Q: What surface of the target does this nanobody cover?

A: It covers a group of strands on the lipoprotein LppP from Mycobacteriales, along with neighboring loops and a bit of helix. The structures and binding effects discussed here are all computed, and none is measured.

Q: The target sequence is: MAAALATLPPDKKTGRPWNPTPEFSDYDPCADLSAVVVTVVDATRSSPDEALMFHRGQFVGTATPEAYPFTQLEAPASTDDLVVLTYRSRQSCDACEDGVLTVVGFQWQGDHVQMLDPPPEPWDSPP

The starting nanobody is: QLQLVETGGGLVKPGGSLRLSCVVSGFPVNVYFMAWVRQAPGKELEWVSTILGFRGLTYYEDSVRGRFTISTDNAKNTLYLQMSSLKPEDTAVYYCARANQIDIDGHLIGTPWGQGTQVTVSS

The two are predicted to dock like this:
Amino acid sequence: MAAALATLPPDKKTGRPWNPTPEFSDYDPCADLSAVVVTVVDATRSSPDEALMFHRGQFVGTATPEAYPFTQLEAPASTDDLVVLTYRSRQSCDACEDGVLTVVGFQWQGDHVQMLDPPPEPWDSPP
Amino acid sequence: QLQLVETGGGLVKPGGSLRLSCVVSGFPVNVYFMAWVRQAPGKELEWVSTILGFRGLTYYEDSVRGRFTISTDNAKNTLYLQMSSLKPEDTAVYYCARANQIDIDGHLIGTPWGQGTQVTVSS
């Protein structure tokens, strides 16, 4: 995990480095695909999250080219070669459970991670 | 590569029951929002029901609530719509659909509809 974070620049929108303490983790060195979700240091509810993807314990990249806030790892829907993330957007408030819920699957396809669904619209950093 | 095949339509008398099936290939049925929509002759498409299987979330249009039940069978990768107490106004082509986004009411966002199966409720 620390080696994976060392390869990442600070979050583009906040300029903050990534916090090594995971928000969510389904890390499994025996799985074809597993993930760890991190946020930036000194994060708030609307701070960006990024999912770090692992193939059999080796870091293979981030889930999305840009980070998104309100990312959840859906372990019950994830399998040995599939990671399922959900994203909430367009809420009426940061703590609200309204707006749009987006499901994105990521699948190991032998030599890379394939994003199976479109992610939400890019989200700007809070003011 | 992604395929959804609806079956189980037919002719049924009012008050009868029918179970529609949608066999899914290319993705796990319980992971995405799966929905049934319908189009009666001369009418616009109408959303019927939505499920997100891994969260146990179900949504129903008001006119079918209590009569229709949406479900999935993960072992068969199949979506179902159990229809009971059928009325002539339920006559339509029924489509299953997959979406990765929904609004708070359970309506799908930006998803085209499939091929469909005909349900006819008539004396």
């Amino acid at each position: 995990m620390a080696a994976a974070l060392a390869t990442l620049p600070p979050d583009k929108k906040t300029g903050r480095p990534w916090n090594p303490t995971p928000e969510f983790s389904d890390y499994d060195p025996c799985a074809d695909l597993s993930a760890v979700v991190v946020t930036v240091v000194d994060a708030t509810r609307s701070s960006p999250d990024e999912a770090l993807m692992f193939h059999r314990g080796q870091f293979v990249g981030t889930a999305t080219p840009e980070a998104y806030p309100f990312t959840q790892l859906e372990a019950p829907a994830s399998t040995d070669d599939l990671v399922v993330l959900t994203y909430r957007s367009r809420q009426s408030c940061d703590a609200c459970e309204d707006g749009v819920l987006t499901v994105v699957g990521f699948q190991w396809q032998g030599d890379h991670v394939q994003m199976l669904d479109p992610p939400p619209e890019p989200w700007d950093s809070p003011p | 590569q992604l395929q959804l095949v609806e079956t189980g339509g037919g002719l049924v008398k009012p008050g009868g029951s029918l179970r529609l099936s949608c066999v899914v290939s290319g993705f796990p049925v319980n992971v995405y929002f799966m929905a049934w929509v319908r189009q009666a002759p001369g009418k616009e498409l109408e959303w019927v029901s939505t499920i997100l299987g891994f969260r146990g979330l179900t949504y129903y249009e008001d006119s079918v609530r209590g009569r229709f039940t949406i479900s999935t069978d993960n072992a068969k990768n199949t979506l179902y719509l159990q229809m009971s107490s059928l009325k002539p106004e339920d006559t339509a082509v029924y489509y299953c659909a997959r979406a990765n986004q929904i609004d708070i009411d359970g309506h799908l966002i930006g998803t085209p509809w499939g091929q469909g199966t005909q349900v006819t409720v008539s004396s």

Numbering runs sequentially along each chain, with no antibody scheme. Each mutant is compared with the baseline, the best design so far. What does F33->H with I102->L do?

A: The modelled interaction gets weaker. In the baseline, F33 in CDR1 rests against target L101 and V103, while I102 in CDR3 forms a backbone hydrogen bond with target L101. The mutant cannot be placed reliably. Polar histidine may suit that greasy patch poorly, but either mutation could be responsible.

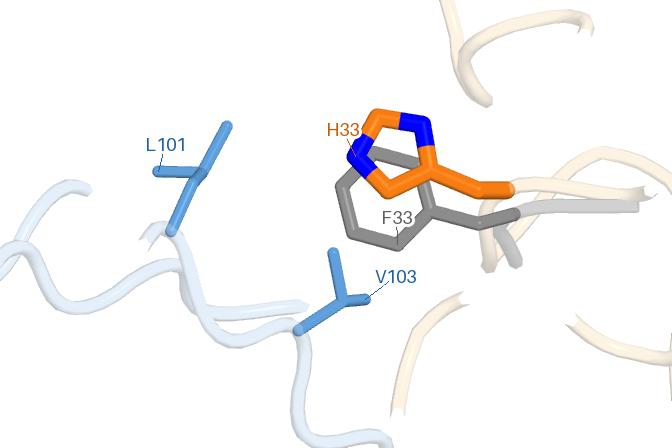
F33->H near target L101 and V103, with the mutant overlaid on the baseline pose, the old side chain gray, the new one orange and target residues blue. Each close-up shows one of several predicted models, with close polar atoms joined by dashes; the description keeps to bonds found in a majority of the models.

Q: What about I104->S in CDR3?

A: The predicted effect is strongly positive, and this becomes the baseline. Isoleucine only grazes target D98 and G99, whereas serine settles against D98 and makes a backbone hydrogen bond with G99. A small polar side chain probably lets the main chain approach this acidic loop.

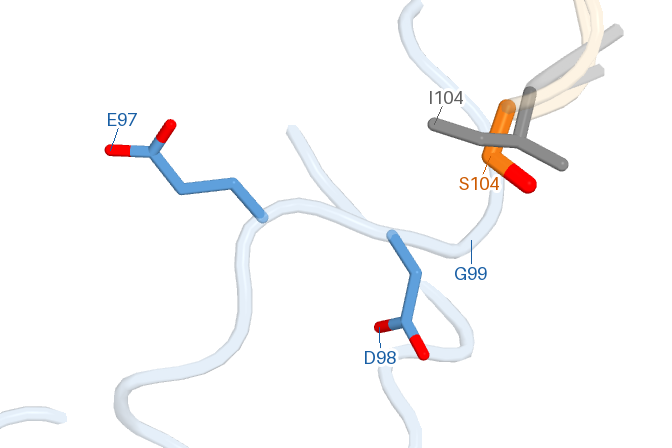
I104->S beside target E97, D98 and G99.

Q: And Y32->P with F33->D in CDR1?

A: The modelled interaction gets much weaker. Binder Y32 normally touches and hydrogen-bonds to target D117, and binder F33 covers target L101 and V103. With no dependable pose for the mutant, the explanation is tentative: proline removes the hydroxyl and constrains the loop, while aspartate brings charge to a hydrophobic patch.

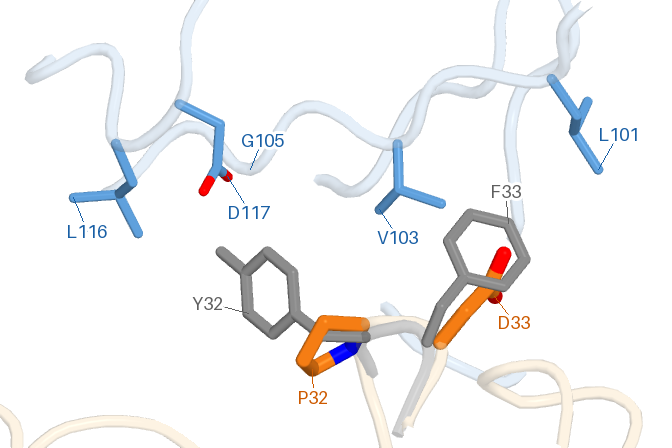
Y32->P and F33->D, overlaid on the baseline pose, near target L101, V103 and D117.

Q: How does L57->K in CDR2 fare?

A: The predicted effect is neutral, so the baseline stays. Neither side chain keeps contact with the target. Binder Y32 picks up a contact with target V103, without evident benefit.

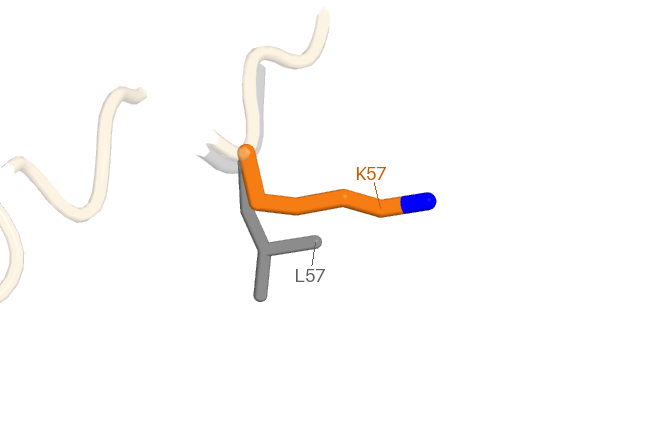
L57->K, with no target residue near enough to show.

Q: What happens with F33->L and Q101->L?

A: The predicted effect is strongly negative. Binder F33 lies on target L101 and V103, and Q101 in CDR3 lies on target V100 and T102, hydrogen-bonding to the latter. Leucine supplies neither the aromatic face nor the amide. Both losses may matter, but the mutant's placement is too uncertain to tell.

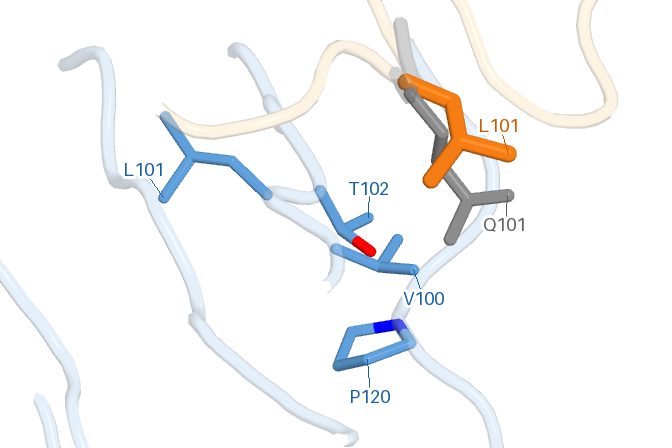
Q101->L near target V100, L101 and T102.

Q: What does R55->G in CDR2 do?

A: It weakens the modelled interaction. Arginine forms a salt bridge with target E74 and hydrogen bonds with target Q72 and T86, and glycine keeps none of them. These bonds apparently outweigh any repulsion from nearby target R88.

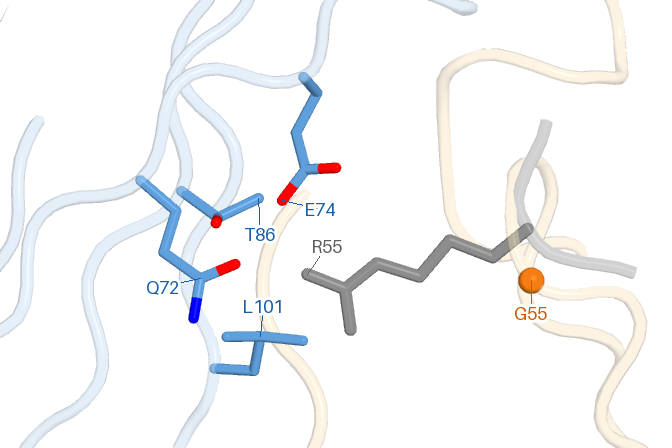
R55->G near target Q72, E74 and T86.

Q: And F54->I with N100->H?

A: The modelled interaction gets weaker. F54 in CDR2 leans on target E74 and A77, while isoleucine here just brushes target P76. In CDR3, histidine retains the backbone pairing with target V103 and still touches target P118. However, it loses asparagine's other hydrogen bonds to their backbones and its contact with target D117. Either mutation could contribute.

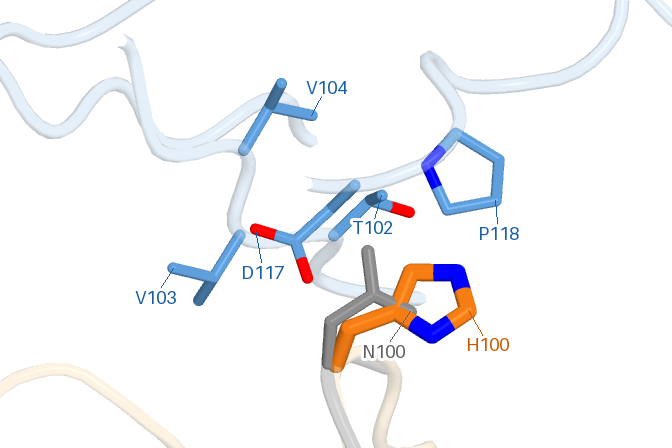
N100->H near target V103, D117 and P118.

Q: What about F54->L with R98->L?

A: The predicted effect is negative. Binder L54 still meets target E74 and A77, though without a ring. In CDR3, replacing R98 removes a salt bridge to target D117. Binder R55 gains a contact with target L101, which evidently does not compensate. The pair leaves open which mutation costs more.

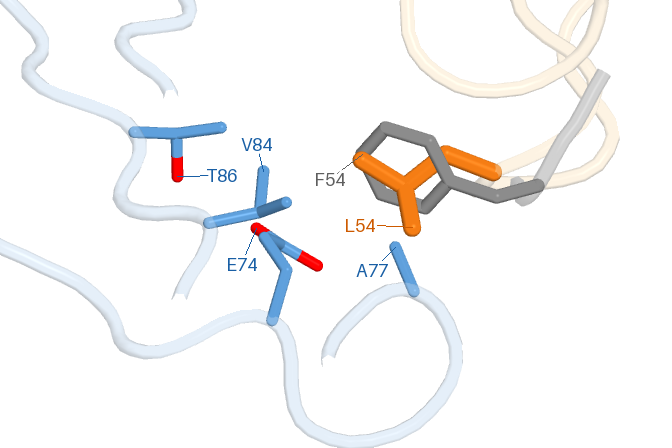
F54->L near target E74, A77, V84 and T86.

Q: What does F54->I do alone?

A: The modelled interaction becomes much weaker. Isoleucine still touches target E74 and A77, and binder V31 gains contact with that A77, so the contacts do not explain the drop. Perhaps a flat ring fits here better than a branched chain. The loss is milder when N100->H accompanies it, so that earlier pair is no evidence that histidine itself is harmful.

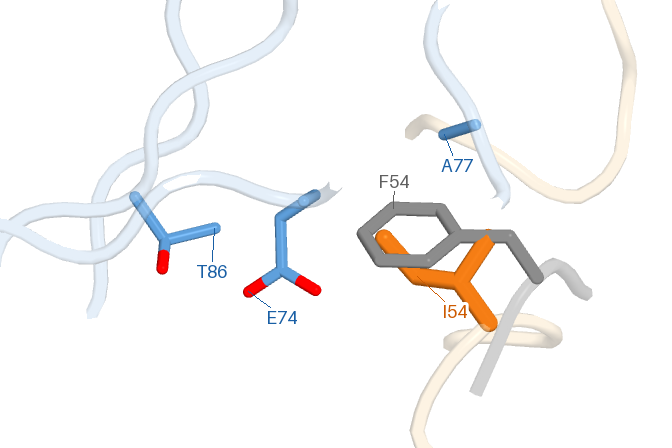
F54->I near target E74, A77 and T86.

Q: How about G53->V in CDR2 with A99->S in CDR3?

A: The modelled interaction gets stronger, and both join the baseline. Neither position holds a target contact before or after. Their neighbors gain some, however: binder F54 reaches target T86, and binder N100 nestles against target V103. The mutations may adjust the loops, though neither can be credited alone.

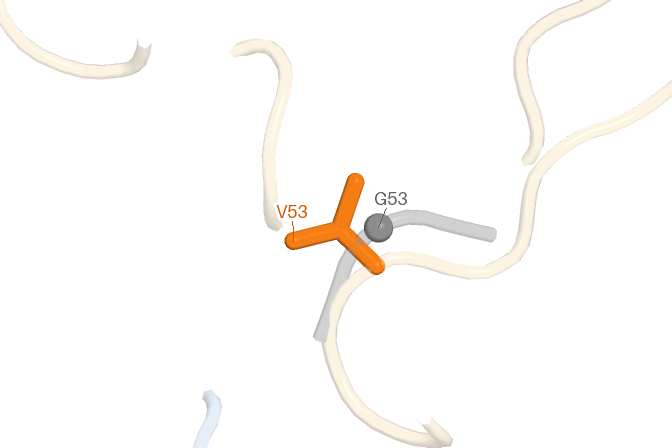
G53->V, with no target residue close enough to draw.

Q: And L52->I with L57->K, both in CDR2?

A: The predicted effect is positive, and both are carried forward. Neither the old nor the new residues steadily touch the target, so contacts offer no explanation. The neutral result for L57->K alone points toward L52->I, but the baseline has changed since then, and the combination may matter.

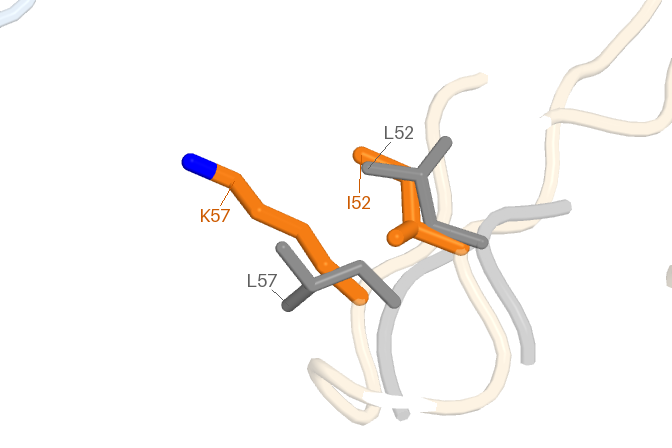
L52->I and L57->K, with no target residue in range.

Q: What does V31->I in CDR1 change?

A: The modelled interaction stays about the same, and the baseline keeps valine. Isoleucine preserves contact with target V84 and extends to target L82, while binder Y32 loses touch with target V103. The gain and loss may cancel.

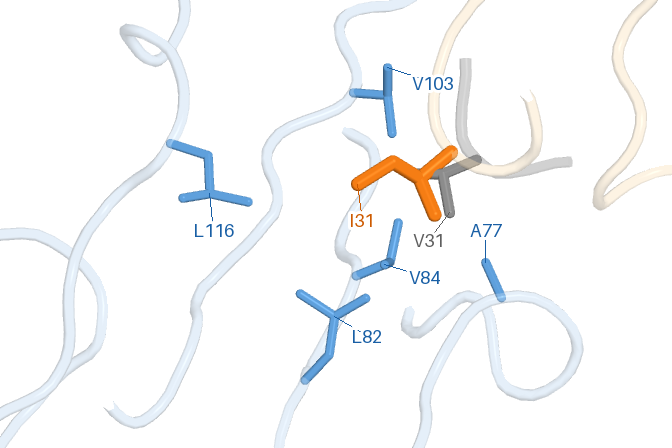
V31->I near target L82, V84 and V103.

Q: And R98->Y?

A: The predicted effect is neutral, so arginine stays. Tyrosine gives up the salt bridge to target D117 and makes no lasting contact instead. The bridge therefore seems dispensable here, which casts suspicion on F54->L in the earlier pair without settling the matter.

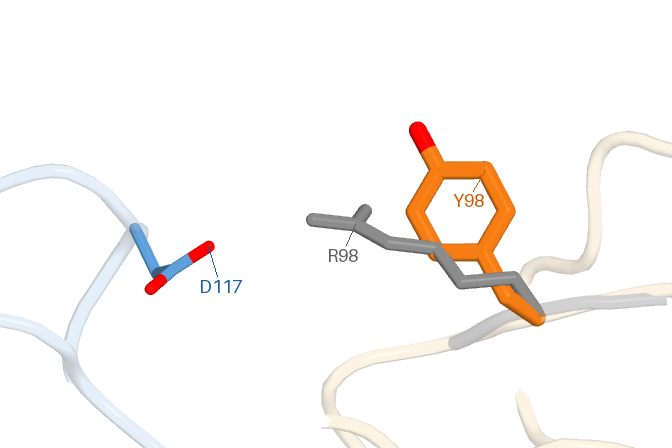
R98->Y near target D117.

Q: What happens with F54->W and I109->R?

A: The modelled interaction gets weaker. Tryptophan adds a hydrogen bond to target E74 and contact with target P76, but leaves target T86. In CDR3, arginine touches target V100 as isoleucine does, yet puts positive charge near target R90. Binder Y32 also loses target V103, and binder R98 loses its salt bridge. Bulk, repulsion or both could be responsible.

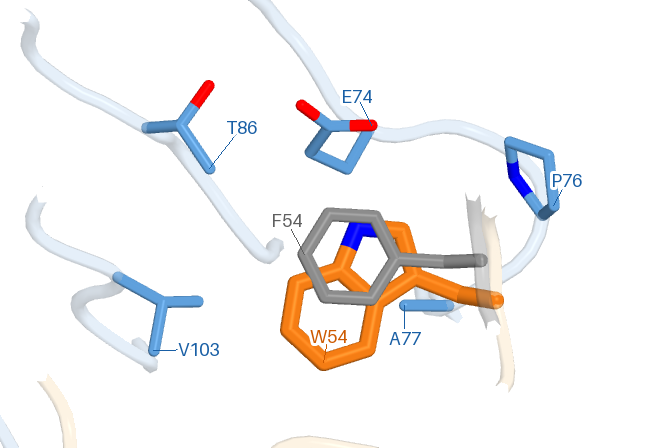
F54->W among target E74, P76, A77, T86 and V103.

Q: And F54->Y with I102->H?

A: The predicted effect is strongly negative. Tyrosine keeps target E74, A77 and T86 but loses V103, and binder R55 loses its hydrogen bond to target Q72. Histidine preserves both the backbone bond and the packing with target L101. Added polarity at either site may be unwelcome, but the two mutations cannot be separated.

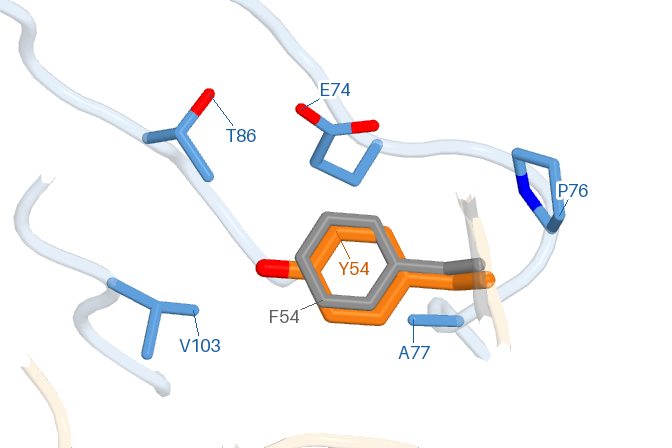
F54->Y among target E74, P76, A77, T86 and V103.

Q: Which design ranks best overall?

A: The one carrying L52->I, G53->V, L57->K, A99->S and I104->S. Its modelled interaction is much stronger than the starting design's, and its interface is confidently predicted.

Its sequence is: QLQLVETGGGLVKPGGSLRLSCVVSGFPVNVYFMAWVRQAPGKELEWVSTIIVFRGKTYYEDSVRGRFTISTDNAKNTLYLQMSSLKPEDTAVYYCARSNQIDSDGHLIGTPWGQGTQVTVSS

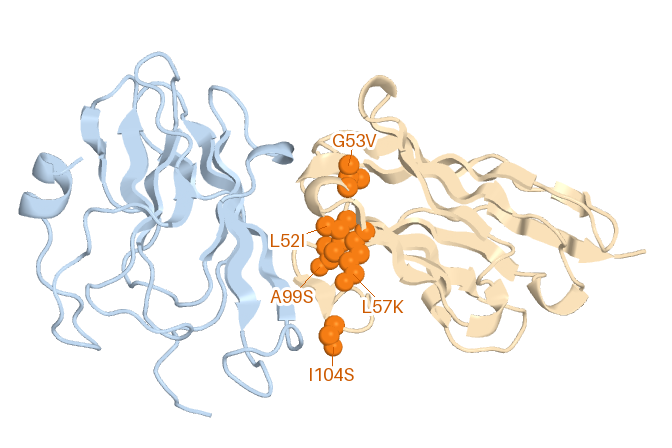
The final complex, with the target pale blue, the binder pale orange and side chains that differ from the start as orange spheres.

Q: What does this target want from a binder?

A: The predictions favor a CDR3 that pairs backbone to backbone along a target strand and its adjoining loop: binder N100 with target V103, binder I102 with target L101, and a small serine at binder 104 with target G99. In CDR2, they favor phenylalanine at 54 against target E74, A77, T86 and V103, and arginine at 55 for polar bonds to target Q72, E74 and T86.

The binder's aromatic Y32 and F33, hydrogen-bonding Q101 and hydrophobic I102 and I109 look worth keeping, though that evidence comes from paired mutations. Binder positions 31 and 98 tolerate some change, and loop residues outside the contact surface can help. The predictions argue against isoleucine at binder 54 or 104 and glycine at 55, and more tentatively against charge over target L101 and V103 or positive charge near target R90.